The starting design is a nanobody modelled against the protein component of bacterial ribonuclease P.

Target sequence: MVASAPLLKRRFSFRRHERLRRRKDYELAFRHGSRRHTQNFTIILRPNGLKFSRLGVTVGKKVGNAVKRNRVKRCLREFFRLHKHKLPPSHDLVIVAKKDAATLAYNDVREELAAVLVRNNCI

Starting nanobody: QVQLVESGGGLVQAGGSLRLSCTASGRTSSIFRYAWFRQAPGKEREFLATVDVKSGSTYYMDSVKGRFTISRDKGKNTVYLQMDSLKPEDTAVYYCTAHASSGGFYDYWGQGTQVTVSS

Predicted complex (target, then binder):
Amino acid sequence: MVASAPLLKRRFSFRRHERLRRRKDYELAFRHGSRRHTQNFTIILRPNGLKFSRLGVTVGKKVGNAVKRNRVKRCLREFFRLHKHKLPPSHDLVIVAKKDAATLAYNDVREELAAVLVRNNCI
Amino acid sequence: QVQLVESGGGLVQAGGSLRLSCTASGRTSSIFRYAWFRQAPGKEREFLATVDVKSGSTYYMDSVKGRFTISRDKGKNTVYLQMDSLKPEDTAVYYCTAHASSGGFYDYWGQGTQVTVSS
């Protein structure tokens, strides 16, 4: 059955406190995080000590112009918003786009990230 | 491939202690990090503690810090969770998990072991 409105809203939102903002938190993730590389992204995961996970995105000029960079950022934020309940809780997730990331459609982004972040974890 | 097997769960009175064990087998030399999670009925999976294999560095959620201790026995490919001062709220299935330096994050999970804390 459909989850209640408050629970559903929380599962699919991307709130201000879920954004990784501080330079030091990015530095901690780069320095101490567990790291994976896919064709188009570097994905970094570090425990954060909070009751929720946070997303940081890094999309540099090598990816393209402002329109292309903003599109990649939106795709990454959309992925987090839709899948955060399936990601490891209490972790900072930093995703660094590689030069060809803007060529991907959203479904390609989702599949590439899910292969590393959203595994079929049998219990 | 890596297999993880938990043991040590059971029924314990509030204020009591349990020690959970997690034995890894298979390509264990590739494991970079171990962690413990738990899941109570009807609740989301909760991260508890982790240990980095190479450095030995540990990290704990505030809810268990000071009561739970994660440790390793390098010679036996075994990770432990010592749980002290147990509360009824700690009742859950406890899972050992791990990931290697490649592949997905937390790719390997044990079957889980039930911990029940009675009042």

Residues are numbered sequentially along each chain, not by an antibody scheme. All structures and outcomes here are computed predictions, not assay results.

The binder's CDR3 loop lies against a target strand, with the backbone of Ala100, Ser101, Gly103 and Gly104 hydrogen-bonded to target Arg36. Binder Phe105 nestles among target Ser34, Arg35, Arg36, Ile43, Leu45, Val116 and Leu117, while binder Tyr106 meets target Pro88 and His91. Tyr59 in CDR2 covers target Pro47, Asn48 and Gly49, and the binder's framework adds contacts through Phe37, Phe47, Met61 and Trp109. Each mutant is compared with the parent sequence, meaning the best design so far.

What is your call on H99Q with F105Q: keep, cut, or indifferent? Cut; predicted binding worsens sharply. In the parent sequence, binder His99 hydrogen-bonds to target Ser34, and binder Phe105 occupies a largely hydrophobic site. The mutant cannot be placed reliably on the target. Polar glutamine is plausibly a poor substitute for that phenyl ring, though either mutation could be responsible.

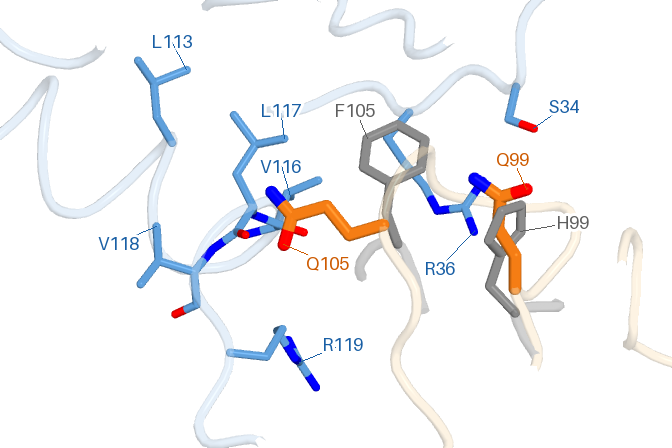
F105Q and H99Q laid onto the parent's pose, with old side chains gray, new ones orange, and target residues, including Ser34, Arg36 and Val116, blue. In every panel, a dashed line is a polar contact in that particular model; a bond that most other predictions lack is treated as absent in the text.

Is binding diminished in the mutant carrying R33Y and A100L? Yes, it is predicted to be greatly diminished. Arg33 in CDR1 only grazes target Ser34, and binder Ala100 holds target Arg36 through its backbone. With both replaced, no dependable pose emerges. The new side chains may crowd the target strand, but their effects cannot be separated.

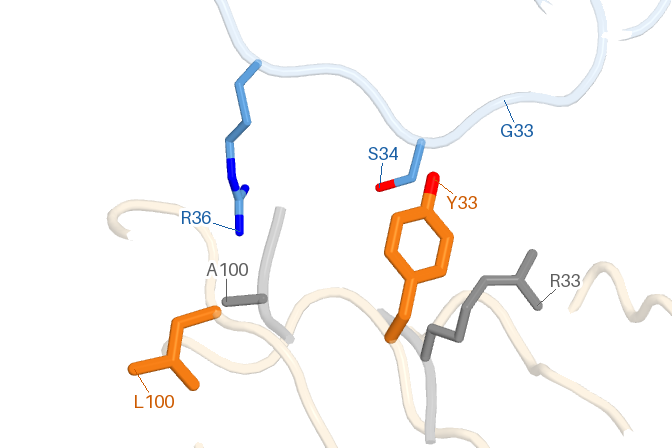
R33Y and A100L beside target Gly33, Ser34 and Arg36.

With R33N, does the binder become less sticky toward the target? Yes, it is modelled as less sticky. Binder Arg33 brushes target Ser34, whereas the shorter asparagine finds no consistent partner. Elsewhere, binder Asp107 gains packing against target Arg119, but binder Phe47 leaves target Ser90, and the hydrogen bonds from binder His99 and Tyr59 to target Ser34 and Asn48, respectively, disappear. The cost may therefore be indirect.

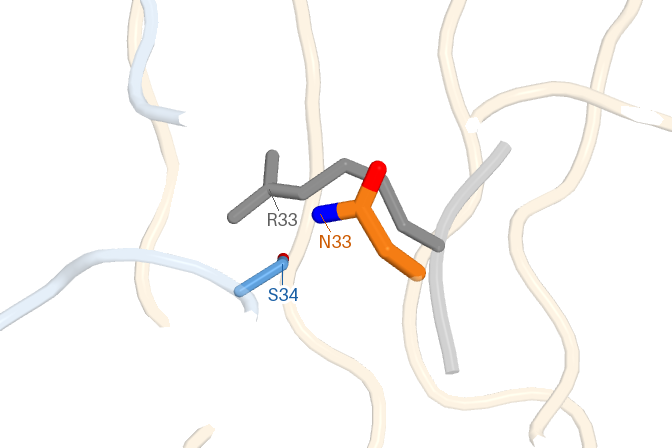
R33N beside target Ser34.

Keep, cut, or indifferent for G104D? Cut; computed binding is far worse. Binder Gly104 offers its backbone to target Arg36, and the aspartate mutant has no trustworthy placement. Nearby arginines might seem to invite an acid, but target Val116 is also close, and a charge may be poorly tolerated against that nonpolar surface.

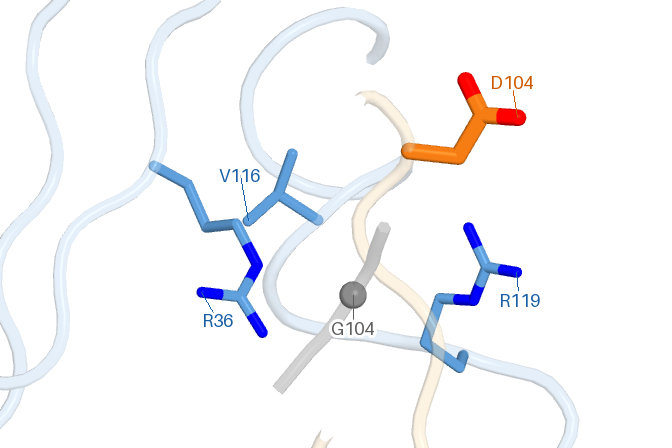
G104D laid onto the parent's pose, with target Arg36, Val116 and Arg119.

Do F32Y and S102V together diminish binding? Yes, severely, according to the prediction. Phe32 in CDR1 rests on target Ser34, and Ser102 in CDR3 skims target Arg36. One mutation adds a hydroxyl, and the other trades one for a branched, nonpolar group. The mutant's pose is too uncertain to show which matters or why.

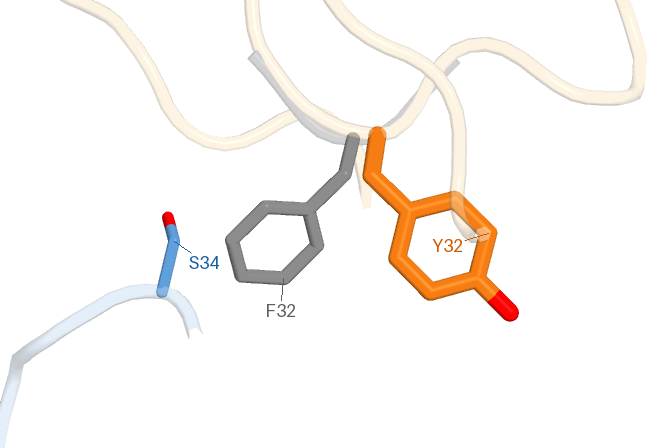
F32Y beside target Ser34.

Does the binder become less sticky with R33N and G104I? No, it is predicted to become stickier, and this mutant becomes the parent sequence. Binder Asn33 again lacks a steady partner. Binder position 104 exchanges its backbone bond to target Arg36 for isoleucine packing against target Val116, Val118 and Arg119. That last arginine also gains a backbone hydrogen bond with binder Asp107 and contact with binder Trp109, which leaves target Asn121. Binder Phe105 loses its packing with target Val116. Since R33N alone is unfavorable, G104I probably supplies the gain by covering nonpolar surface that glycine cannot reach and aspartate would not suit.

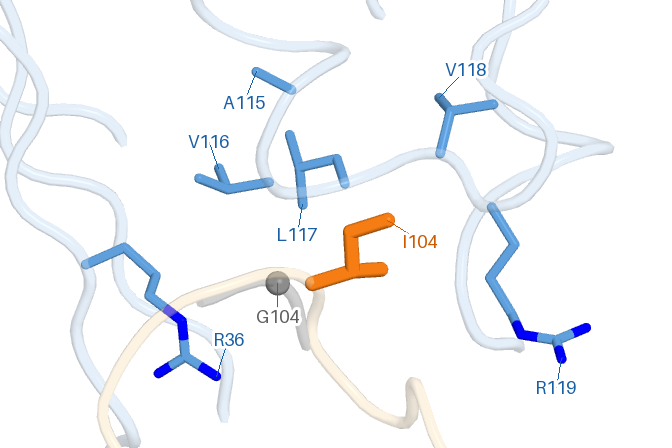
G104I with target Arg36 and the stretch from Ala115 to Arg119.

Would you keep Y59F, cut it, or be indifferent? Keep; modelled binding improves, and Y59F joins the parent sequence. The CDR2 ring still lies against target Pro47, Asn48 and Gly49, but its hydrogen bonds to the backbone of the latter two are gone. Those bonds may not repay the cost of stripping water from the hydroxyl.

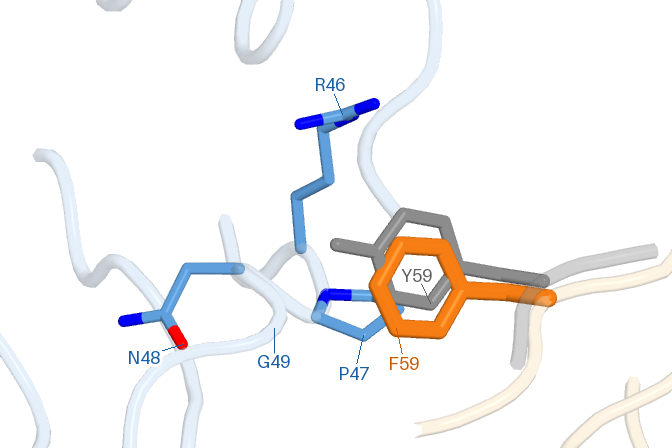
Y59F with target Arg46, Pro47, Asn48 and Gly49.

Is binding diminished in the G103D mutant? Yes, predicted binding falls steeply. The backbone of binder Gly103 hydrogen-bonds to target Arg36. Aspartate could in principle pair with that arginine, yet no convincing complex forms. The loop may need glycine's small size or its unusual backbone angles.

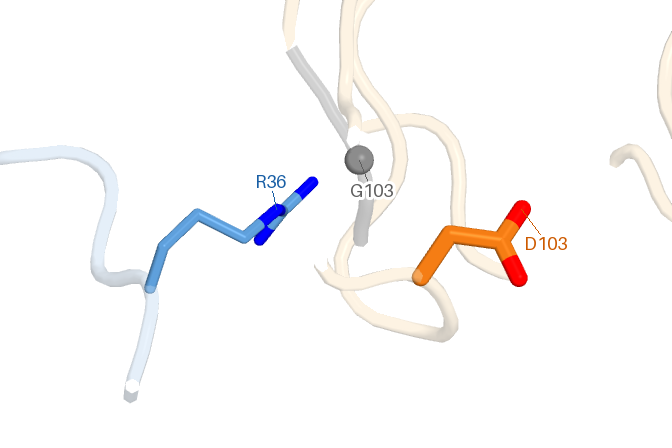
G103D beside target Arg36.

With G103W, is the binder less sticky? Yes, it is computed to be much less sticky. The glycine's bond to target Arg36 gives way to an unresolved pose. Tryptophan offers ample hydrophobic surface and no charge, so the trouble it shares with aspartate is probably one of space or loop shape.

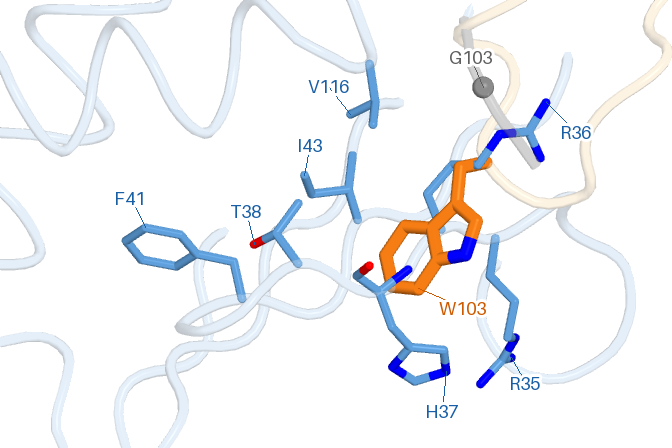
G103W laid onto the parent's pose, with target residues including Arg36, Phe41, Ile43 and Val116.

What is your call on F59L with F105Y: keep, cut, or indifferent? Cut; expected binding is far worse, and the binder's placement becomes unreliable. Leucine removes the flat ring over target Pro47, while tyrosine brings a hydroxyl toward the site lined by target Ile43, Leu45 and Leu117. Either could be costly.

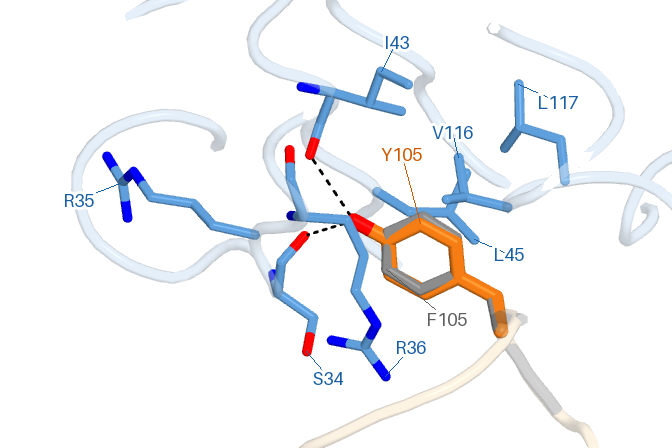
F105Y among target residues including Arg36, Ile43, Leu45 and Leu117.

Is binding diminished by H99N with Y106W? Yes, the predicted loss is large. Binder Asn99 only grazes target Ser34 and Arg36, losing histidine's hydrogen bond to the serine, although binder Asn33 picks one up. Binder Trp106 retains target Pro88 and gains a backbone bond with target Arg119, but loses tyrosine's packing and hydrogen bond with target His91. Binder Phe47 and Ile104 also part from target Ser90 and Val118, respectively. Losing target His91 is a plausible cause, though neither mutation is isolated.

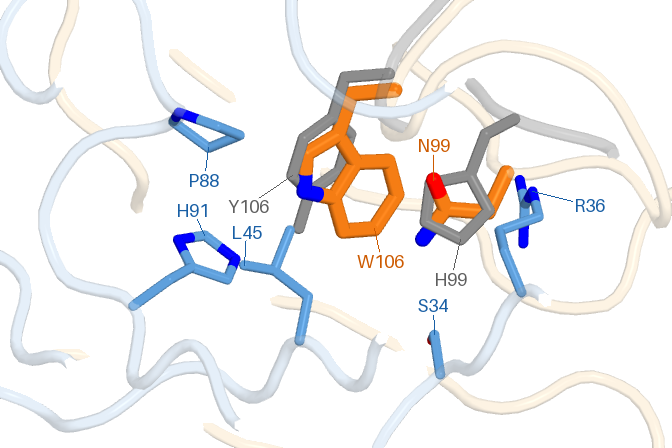
Y106W and H99N with target Ser34, Arg36, Leu45, Pro88 and His91.

Does S101D make the binder less sticky? No, it is predicted to be about equally sticky, and the parent sequence stays unchanged. Binder Ser101 has a backbone bond to target Arg36, whereas aspartate makes only glancing contact with target Arg35 and Arg36. That bond seems dispensable, or the acid's attraction to the arginines may offset its loss.

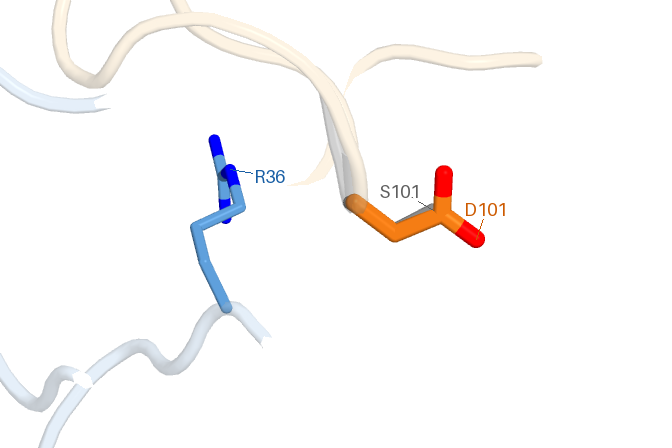
S101D beside target Arg36.

Keep, cut, or indifferent for F59V? Cut; modelled binding worsens greatly. Binder Phe59 spans target Pro47, Asn48 and Gly49, but valine reaches only the proline. Binder Thr50 now touches that proline too, and binder Met61 trades target Ser90 for Leu50. These shifts apparently cannot replace a broad ring.

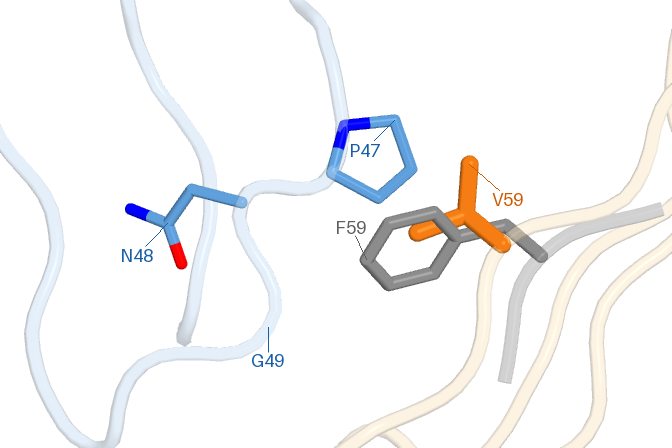
F59V with target Pro47, Asn48 and Gly49.

Is binding diminished in the G103L mutant? Yes, computed binding drops a long way. Glycine's backbone bond to target Arg36 is again replaced by no credible pose. Acidic, aromatic and aliphatic side chains all fare similarly, strengthening the inference that binder position 103 needs glycine's compactness or flexibility.

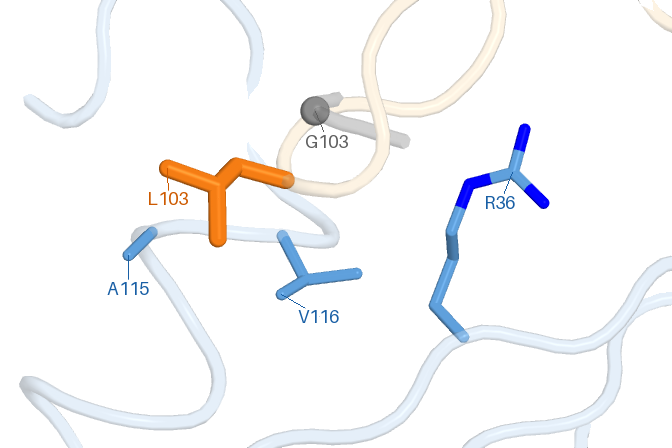
G103L with target Arg36, Ala115 and Val116.

With H99D and D107Q, does the binder become less sticky? No, it is predicted to be stickier, and both mutations enter the parent sequence. Binder Asp99 preserves the hydrogen bond to target Ser34 and adds a salt bridge with target Arg36, while binder Gln107 retains the backbone bond with target Arg119. Binder Ile104 and Tyr106 gain backbone bonds with target Arg36 and Arg119, respectively, and binder Phe105 regains its packing with target Val116. Binder Ser101 loses its bond to target Arg36, and binder Trp109 leaves target Arg119. The salt bridge is an appealing explanation, but the credit belongs to the pair.

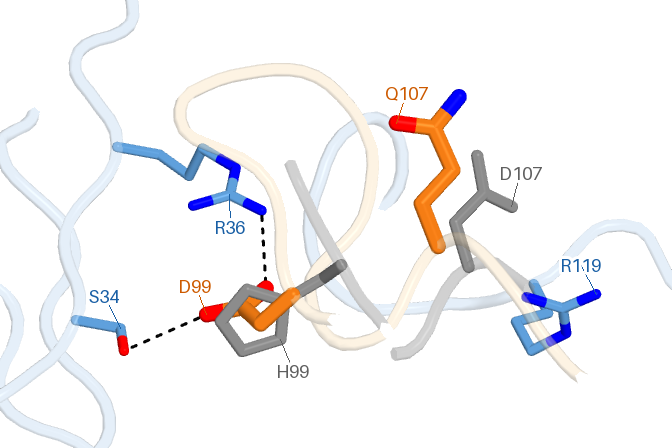
H99D and D107Q with target Ser34, Arg36 and Arg119.

Would you keep F59W with F105L, cut it, or be indifferent? Cut; predicted binding is much worse, with no reliable pose. Tryptophan may be too large for the patch around target Pro47, or leucine may underfill the site by target Ile43 and Leu45. This mutant cannot distinguish the two.

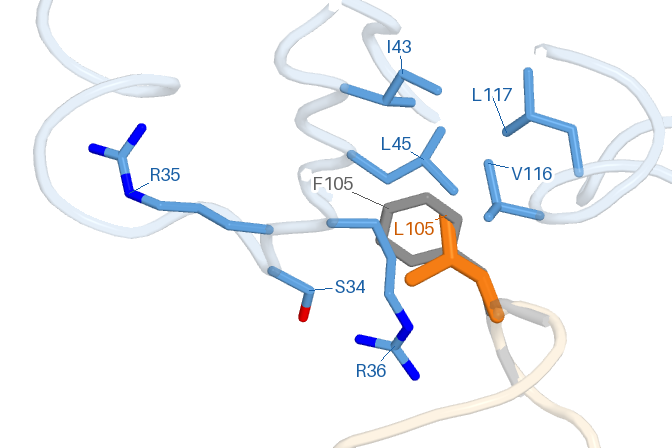
F105L among target residues including Arg36, Ile43, Leu45 and Val116.

The best design carries R33N, Y59F, H99D, G104I and D107Q. It has a confidently modelled interface and is predicted to bind far better than the starting nanobody.

Its sequence: QVQLVESGGGLVQAGGSLRLSCTASGRTSSIFNYAWFRQAPGKEREFLATVDVKSGSTFYMDSVKGRFTISRDKGKNTVYLQMDSLKPEDTAVYYCTADASSGIFYQYWGQGTQVTVSS

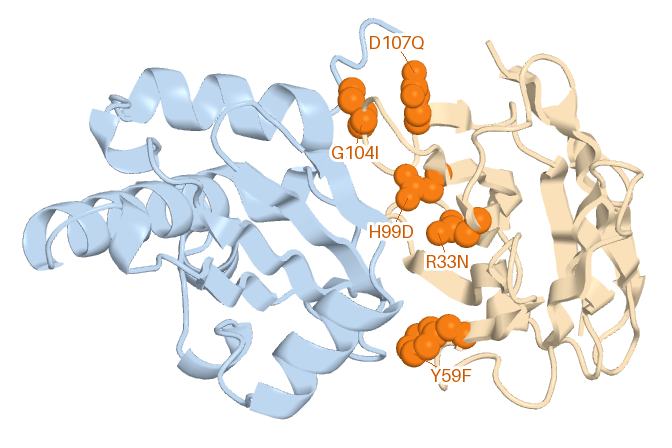
The whole final complex, with the target pale blue, the binder pale orange, and side chains that differ from the start as orange spheres.

Against this target, the predictions favor a CDR3 that holds target Arg36 while covering the hydrophobic surface beside it. On the binder, that means glycine at 103, a nonpolar side chain such as isoleucine at 104, and aspartate at 99, which is supported only together with glutamine at 107. Binder Phe105 near target Ile43 and Leu45, and binder Tyr106 against target Pro88 and His91, look worth preserving, although their replacements all come paired with other mutations. At binder position 59, phenylalanine is favored over tyrosine and strongly over valine for covering target Pro47 to Gly49. Binder position 101 tolerates aspartate, and binder Asn33 bonds to target Ser34 in the final model but shows no benefit alone. The predictions argue against adding a side chain at binder 103, shrinking the ring at 59, or placing an acid at 104 simply because target arginines are near.